The target is UPF0102 protein EYP36_06580, from Calditrichota.

Target sequence: MSKTAKQQLGRKGEELAAAFLTKQGHKIISRNFRHGKGELDIVSIDSQVVVVSEVKSYLAPPLGAAEFRVNKQKQKQIIQTTYAFLAEHPNLQGMDVRFDVLIVDFSTYPAQIIRHRAAFWDEEGWG

Starting nanobody, numbered sequentially along the chain: DVQLVESGGGLVQPGGSLRLSCAASESNMTFSFMAWYRQGPGEQRELVAVIQGRHWHFYADSVKGRFTISRDNAKNMVYLLMSNLRPEDTAVYYCNRFLEGPWGQGTQVTVSS

All structures and binding outcomes here are computational predictions, and none has been measured.

## Step 1: positions 58 and 99

The binder with F58->I + L99->P was predicted to bind about as well as the starting design, which remained the reference (the best design so far). In CDR2, F58 had rested against the target's loop residues L59 and A60, while isoleucine reached only L59. In CDR3, proline kept leucine's contacts with the target's K12 and F106. Both replacements were nonpolar, which may explain why the pair was tolerated.

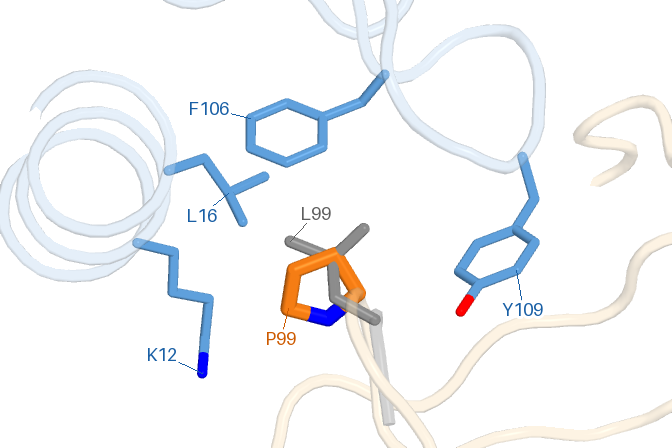
L99->P beside the target's K12, L16, F106 and Y109, with the old side chain in gray, the new one in orange and target residues in blue. Dashes in these pictures mark polar contacts in a single prediction; some don't hold up in repeat predictions, and the text doesn't count them.

## Step 2: positions 58 and 98

F58->L + F98->Y lost to the reference by a wide margin in predicted binding. The binder's F98, in CDR3, had sat among the target's L9, K12, L59 and F106, and the variant could not be placed with confidence. A hydroxyl may be costly in such greasy surroundings, though the swap at 58 could also have contributed.

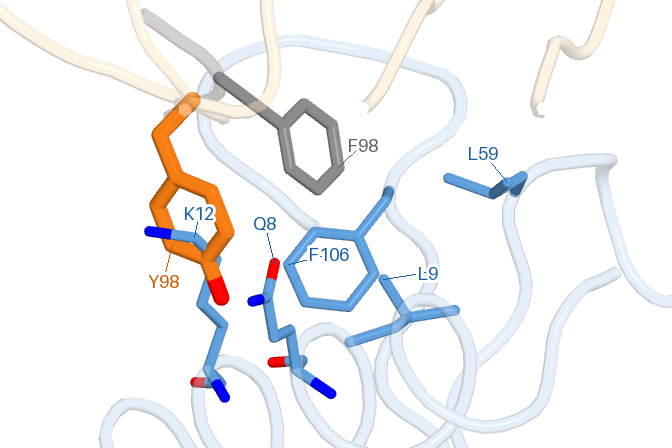
F98->Y near the target's Q8, L9, K12, L59 and F106, with the variant overlaid on the earlier design's pose.

## Step 3: positions 58 and 98

Introducing F58->I + F98->L sharply decreased predicted affinity, again leaving no reliable pose. Since I58 had been tolerated in step 1, suspicion fell on position 98. Leucine is hydrophobic too, but may lack the breadth to fill the space between the target's helix and loops.

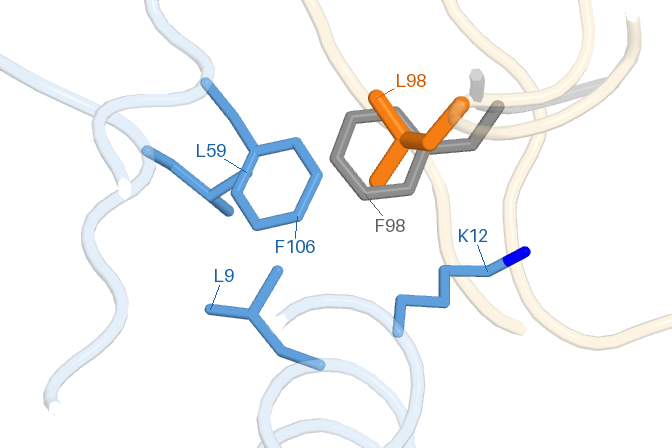
F98->L with the target's L9, K12, L59 and F106.

## Step 4: position 33

With F33->V, predicted affinity rose, and the variant became the reference. This CDR1 phenylalanine had lain against Q8 and K12 on the target's helix, whereas valine touched A5. Nearby, the binder's Q52 traded packing on A5 for a hydrogen bond to its backbone and a contact with T4, and F98 shifted from the target's F106 toward A5. The smaller side chain may have let the helix settle differently.

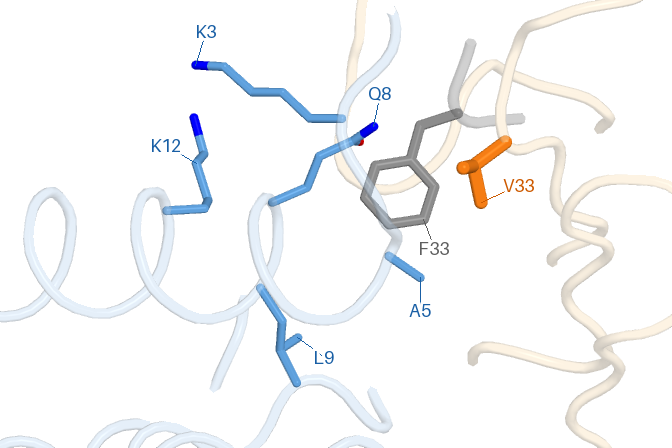
F33->V with the target's K3, A5, Q8, L9 and K12.

## Step 5: positions 58 and 99

The F58->I + L99->F variant was a far weaker predicted binder than the reference. The binder's F58 had touched the target's L59, and L99 had packed against Q8, L9, K12 and F106. With no trustworthy pose for the variant, the contacts could not reveal which swap was responsible.

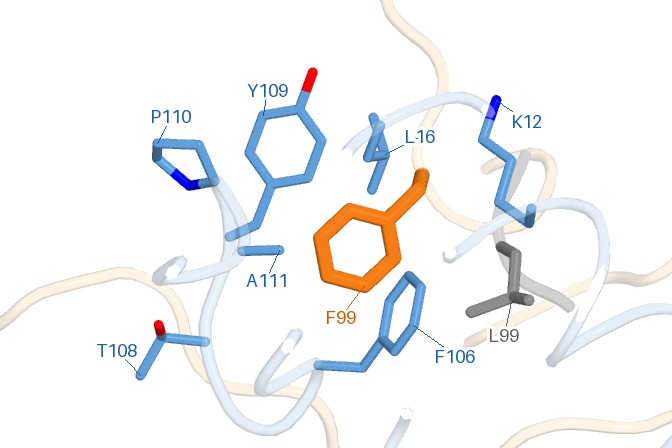
L99->F with the target's K12, L16, F106, T108, Y109, P110 and A111.

## Step 6: position 99

L99->Y against the reference was a predicted tie, so it was not kept. Tyrosine gave up the target's Q8, L9 and K12, retained F106, and reached L16, Y109, P110 and A111, hydrogen bonding to the backbone of A111. The binder's F98 also lost its hold on the target's A5. The new contacts apparently only made up for the old ones.

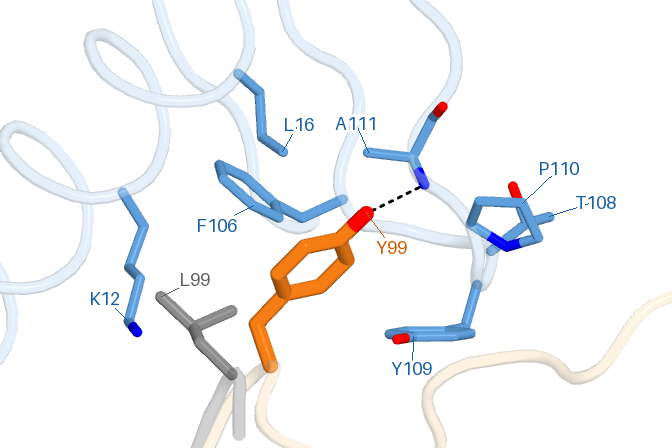
L99->Y with the target's K12, L16, F106, T108, Y109, P110 and A111.

## Step 7: position 101

Introducing G101->V left predicted affinity essentially unchanged, and the reference stayed. This CDR3 glycine had only grazed the target's Y109, while valine packed against it. The added nonpolar contact seemed to be worth little.

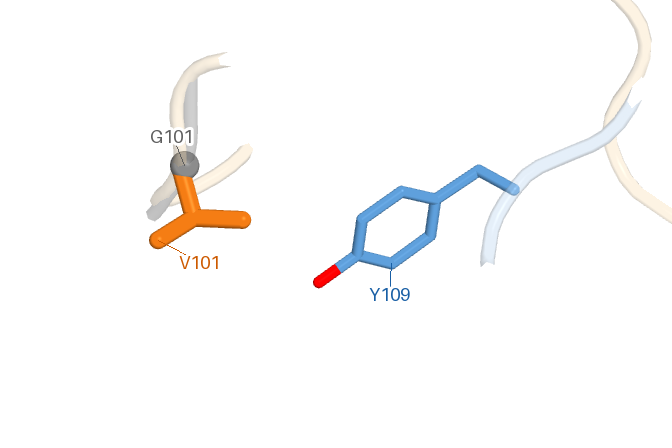
G101->V beside the target's Y109.

## Step 8: positions 58 and 98

With F58->W + F98->V, predicted affinity fell steeply. Both of the binder's phenylalanines had touched the target's L59, and F98 had also met A5. The variant had no dependable pose. Enlarging one side chain while shrinking the other may have spoiled the fit around L59.

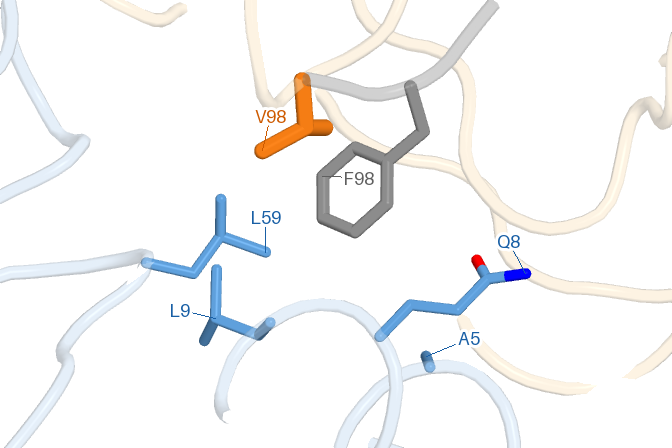
F98->V with the target's A5, Q8, L9 and L59.

## Step 9: position 58

The F58->R variant was a weaker predicted binder than the reference. Arginine still packed on the target's L59, as phenylalanine had. A flexible, charged side chain is probably a poorer partner for leucine than a flat hydrophobic ring.

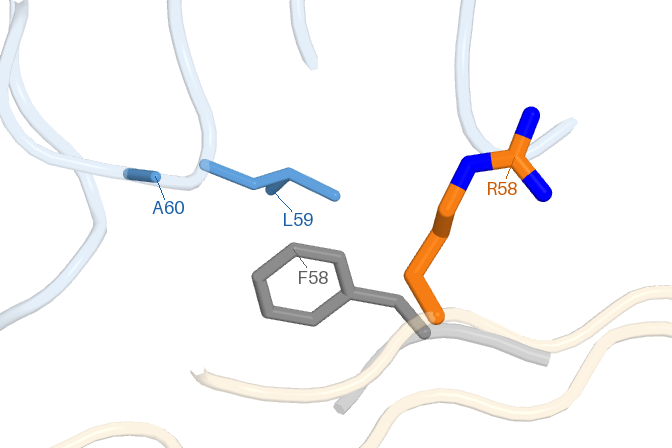
F58->R with the target's L59 and A60.

## Step 10: positions 58 and 98

F58->I + F98->L, now on the V33 background, trailed the reference badly in predicted binding. The phenylalanines had covered the target's L59 and, in the case of F98, A5. As in step 3, no convincing pose emerged without them, so valine at 33 had not made this pair acceptable.

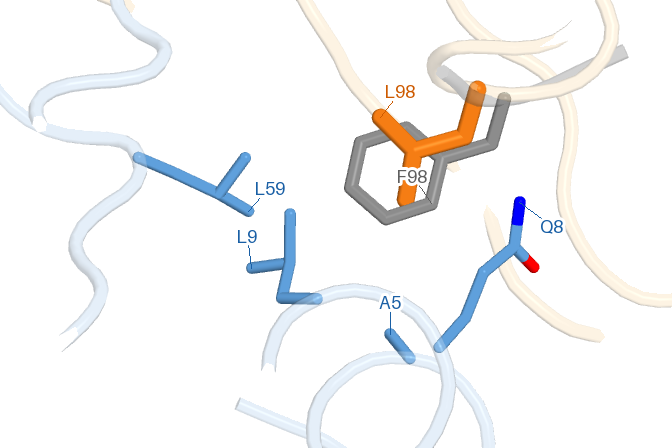
F98->L with the target's A5, Q8, L9 and L59.

## Step 11: positions 33 and 99

Introducing V33->Y + L99->F decreased predicted affinity. Y33 touched the target's Q8 instead of A5. F99 left the helix residues Q8, L9 and K12 and lay against F106 and the stretch from T108 to A111, without the hydrogen bond tyrosine had made there. The binder's Q52 also lost its bond to the A5 backbone. A looser grip on the helix may have contributed, but neither swap could be blamed individually.

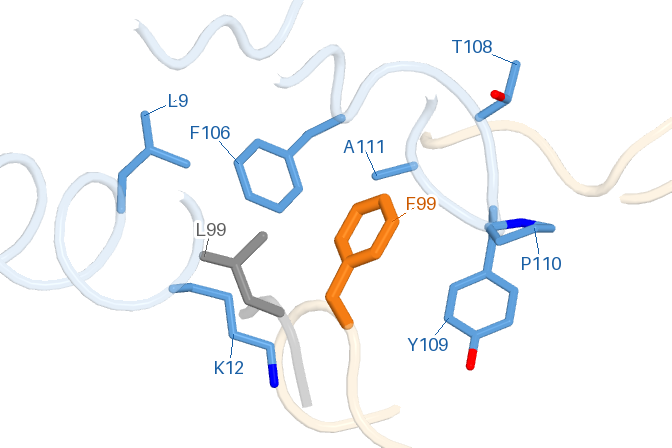
L99->F with the target's L9, K12, F106, T108, Y109, P110 and A111.

## Step 12: positions 31 and 56

With F31->D + W56->F, predicted affinity rose, making this the new reference. In CDR1, F31 had hardly reached the target's S2, whereas D31 formed a backbone hydrogen bond with it. In CDR2, F56 packed on the target's A5 just as tryptophan had, and F98 gained a backbone hydrogen bond to the target's Q8. Removing underused hydrophobic bulk may have improved the fit, though the two swaps shared the credit.

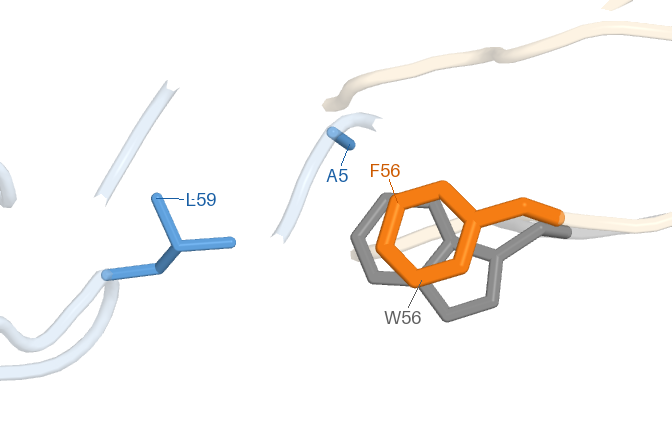
W56->F with the target's A5 and L59.

## Step 13: positions 56 and 58

The F56->I + F58->R variant was a much weaker predicted binder than the reference. Isoleucine lost the contact with the target's A5 and found no lasting replacement, while R58 stayed on L59. The backbone hydrogen bonds from the binder's D31 and F98 disappeared as well. Arginine had already cost something in step 9, and the shorter reach at 56 plausibly added to it.

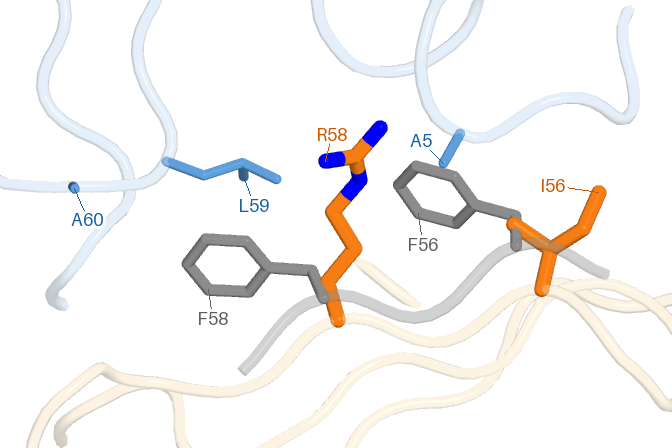
F56->I + F58->R with the target's A5, L59 and A60.

## Step 14: positions 33 and 99

V33->Y + L99->Y beat the reference in predicted binding and replaced it. Y33 kept the target's A5 and added Q8. Y99 gave up L9 but held K12 and F106, spread to L16, Y109, P110 and A111, and made hydrogen bonds involving backbone atoms with K12 and A111. The binder's Y37, F56 and F58 picked up the target's Y109, L59 and A60, respectively, although D31 lost S2 and Q44 lost T108 and Q112.

Y99 alone had only tied in step 6, and Y33 had been part of a loss in step 11. The gain therefore seemed to depend on the pairing, the D31 and F56 background, or both.

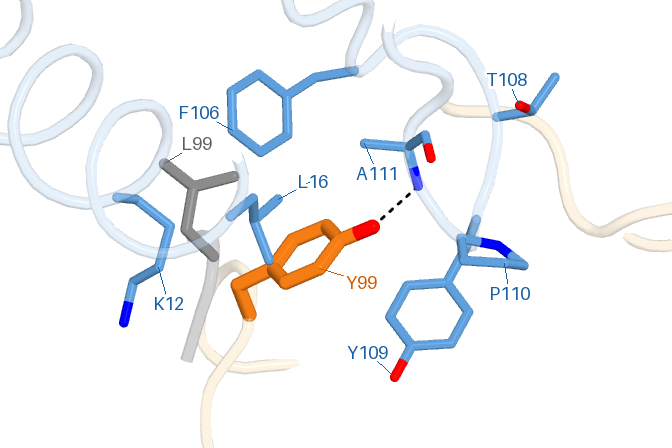
L99->Y with the target's K12, L16, F106, T108, Y109, P110 and A111.

## Step 15: positions 58 and 99

Introducing F58->L + Y99->M greatly decreased predicted affinity. Methionine kept only the target's F106 and A111, with none of tyrosine's hydrogen bonds. L58 retained the target's L59 but lost A60, and the binder's framework residue L47 slipped off L59. Packing had thinned in two places, and either could have mattered.

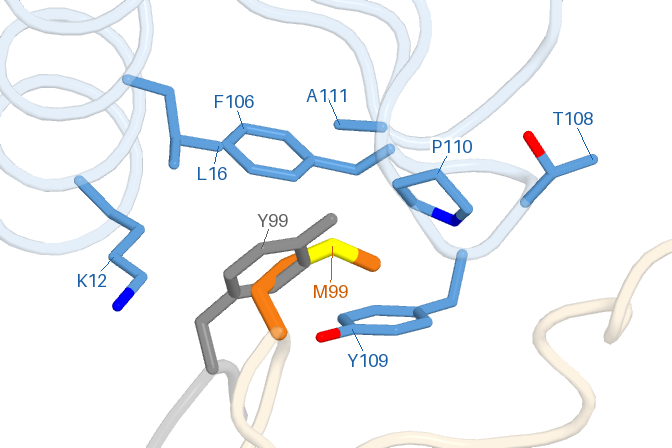
Y99->M with the target's K12, L16, F106, T108, Y109, P110 and A111.

## Step 16: positions 33 and 99

With Y33->M + Y99->A, predicted affinity rose, and the variant took over as the reference. M33 kept the target's Q8 but not A5. A99 touched just K12 and F106, abandoning tyrosine's wider packing and hydrogen bonds. Meanwhile, the binder's D31 gained a backbone hydrogen bond to the target's Q8, and Q52 a hydrogen bond to S2. Smaller side chains may have seated the helix better, and tyrosine's extensive contacts were evidently dispensable in this pairing.

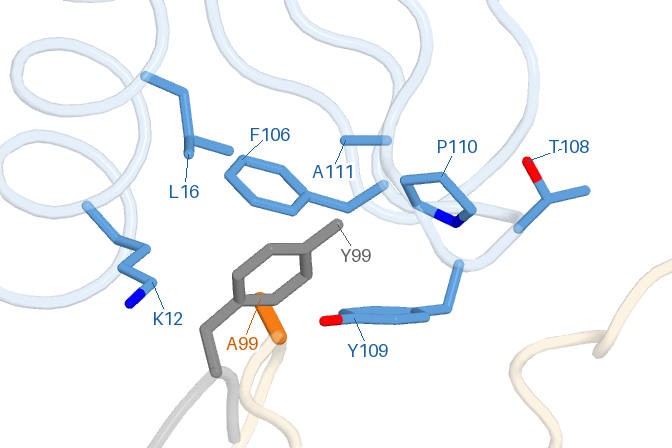
Y99->A with the target's K12, L16, F106, T108, Y109, P110 and A111.

## Step 17: positions 58 and 98

The F58->L + F98->W variant was a far weaker predicted binder and was discarded. Tryptophan kept the target's L9, L59 and F106 and added K12, while L58 lost A60. The binder's M33 gained A5 and L59, but E100 lost its salt bridge to the target's K12, D31 its bond to Q8, and L47 its contact with L59. The larger ring may have crowded the site, though step 15 had also combined L58 with the loss of that L47 contact.

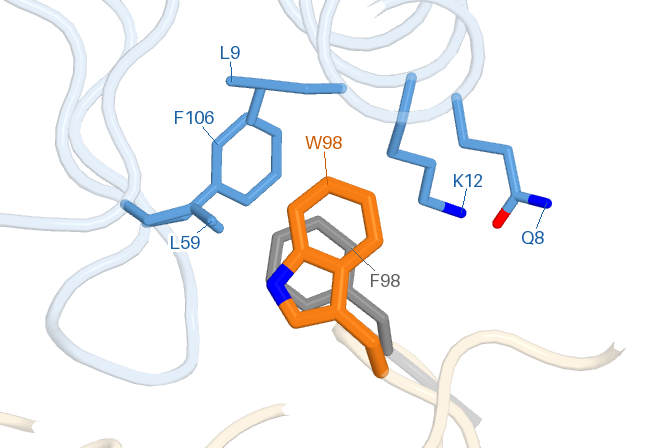
F98->W with the target's Q8, L9, K12, L59 and F106.

## What this target wants

The best design came from step 16 and differed from the start by F31->D + F33->M + W56->F + L99->A. It was predicted to bind far better than the start, with a confidently modelled interface.

Final sequence: DVQLVESGGGLVQPGGSLRLSCAASESNMTDSMMAWYRQGPGEQRELVAVIQGRHFHFYADSVKGRFTISRDNAKNMVYLLMSNLRPEDTAVYYCNRFAEGPWGQGTQVTVSS

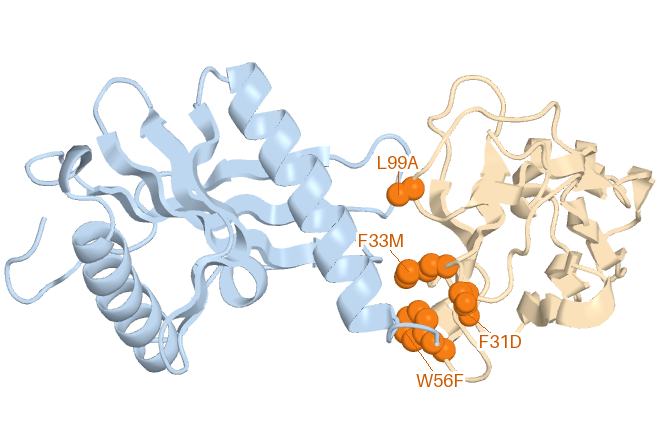
The whole final complex, with the target in pale blue, the binder in pale orange and side chains that differ from the start as orange spheres.

The predictions favored a hydrophobic center around the target's L59, with the binder's F98 spanning L9, L59 and F106, and F58 covering L59 and A60. Every variant that replaced F98 fared far worse, although each also changed 58. At 58, arginine hurt on its own, and only isoleucine, paired with P99, ever held level. Keeping both phenylalanines looked safest.

Along the target's helix, the favored combination was D31 and M33 against Q8, polar Q52 bonding to S2, aromatic F56 on A5 and L59, and acidic E100 paired with K12. Valine beat phenylalanine at 33, but size was no simple rule, since tyrosine also featured in a gain. Position 99 depended on its partners: alanine sufficed alongside M33, while phenylalanine and methionine appeared only in losing pairs.

The framework held the target's S107 to Y109 loop. The binder's R45 and L47 paired backbone to backbone with Y109 and S107, and aromatic Y37 and W103 packed on Y109. These residues were never varied, so their importance was inferred from the models alone.

The predictions argued against a positive charge at 58, against changing 58 and 98 together, and against adding bulk simply to collect more contacts.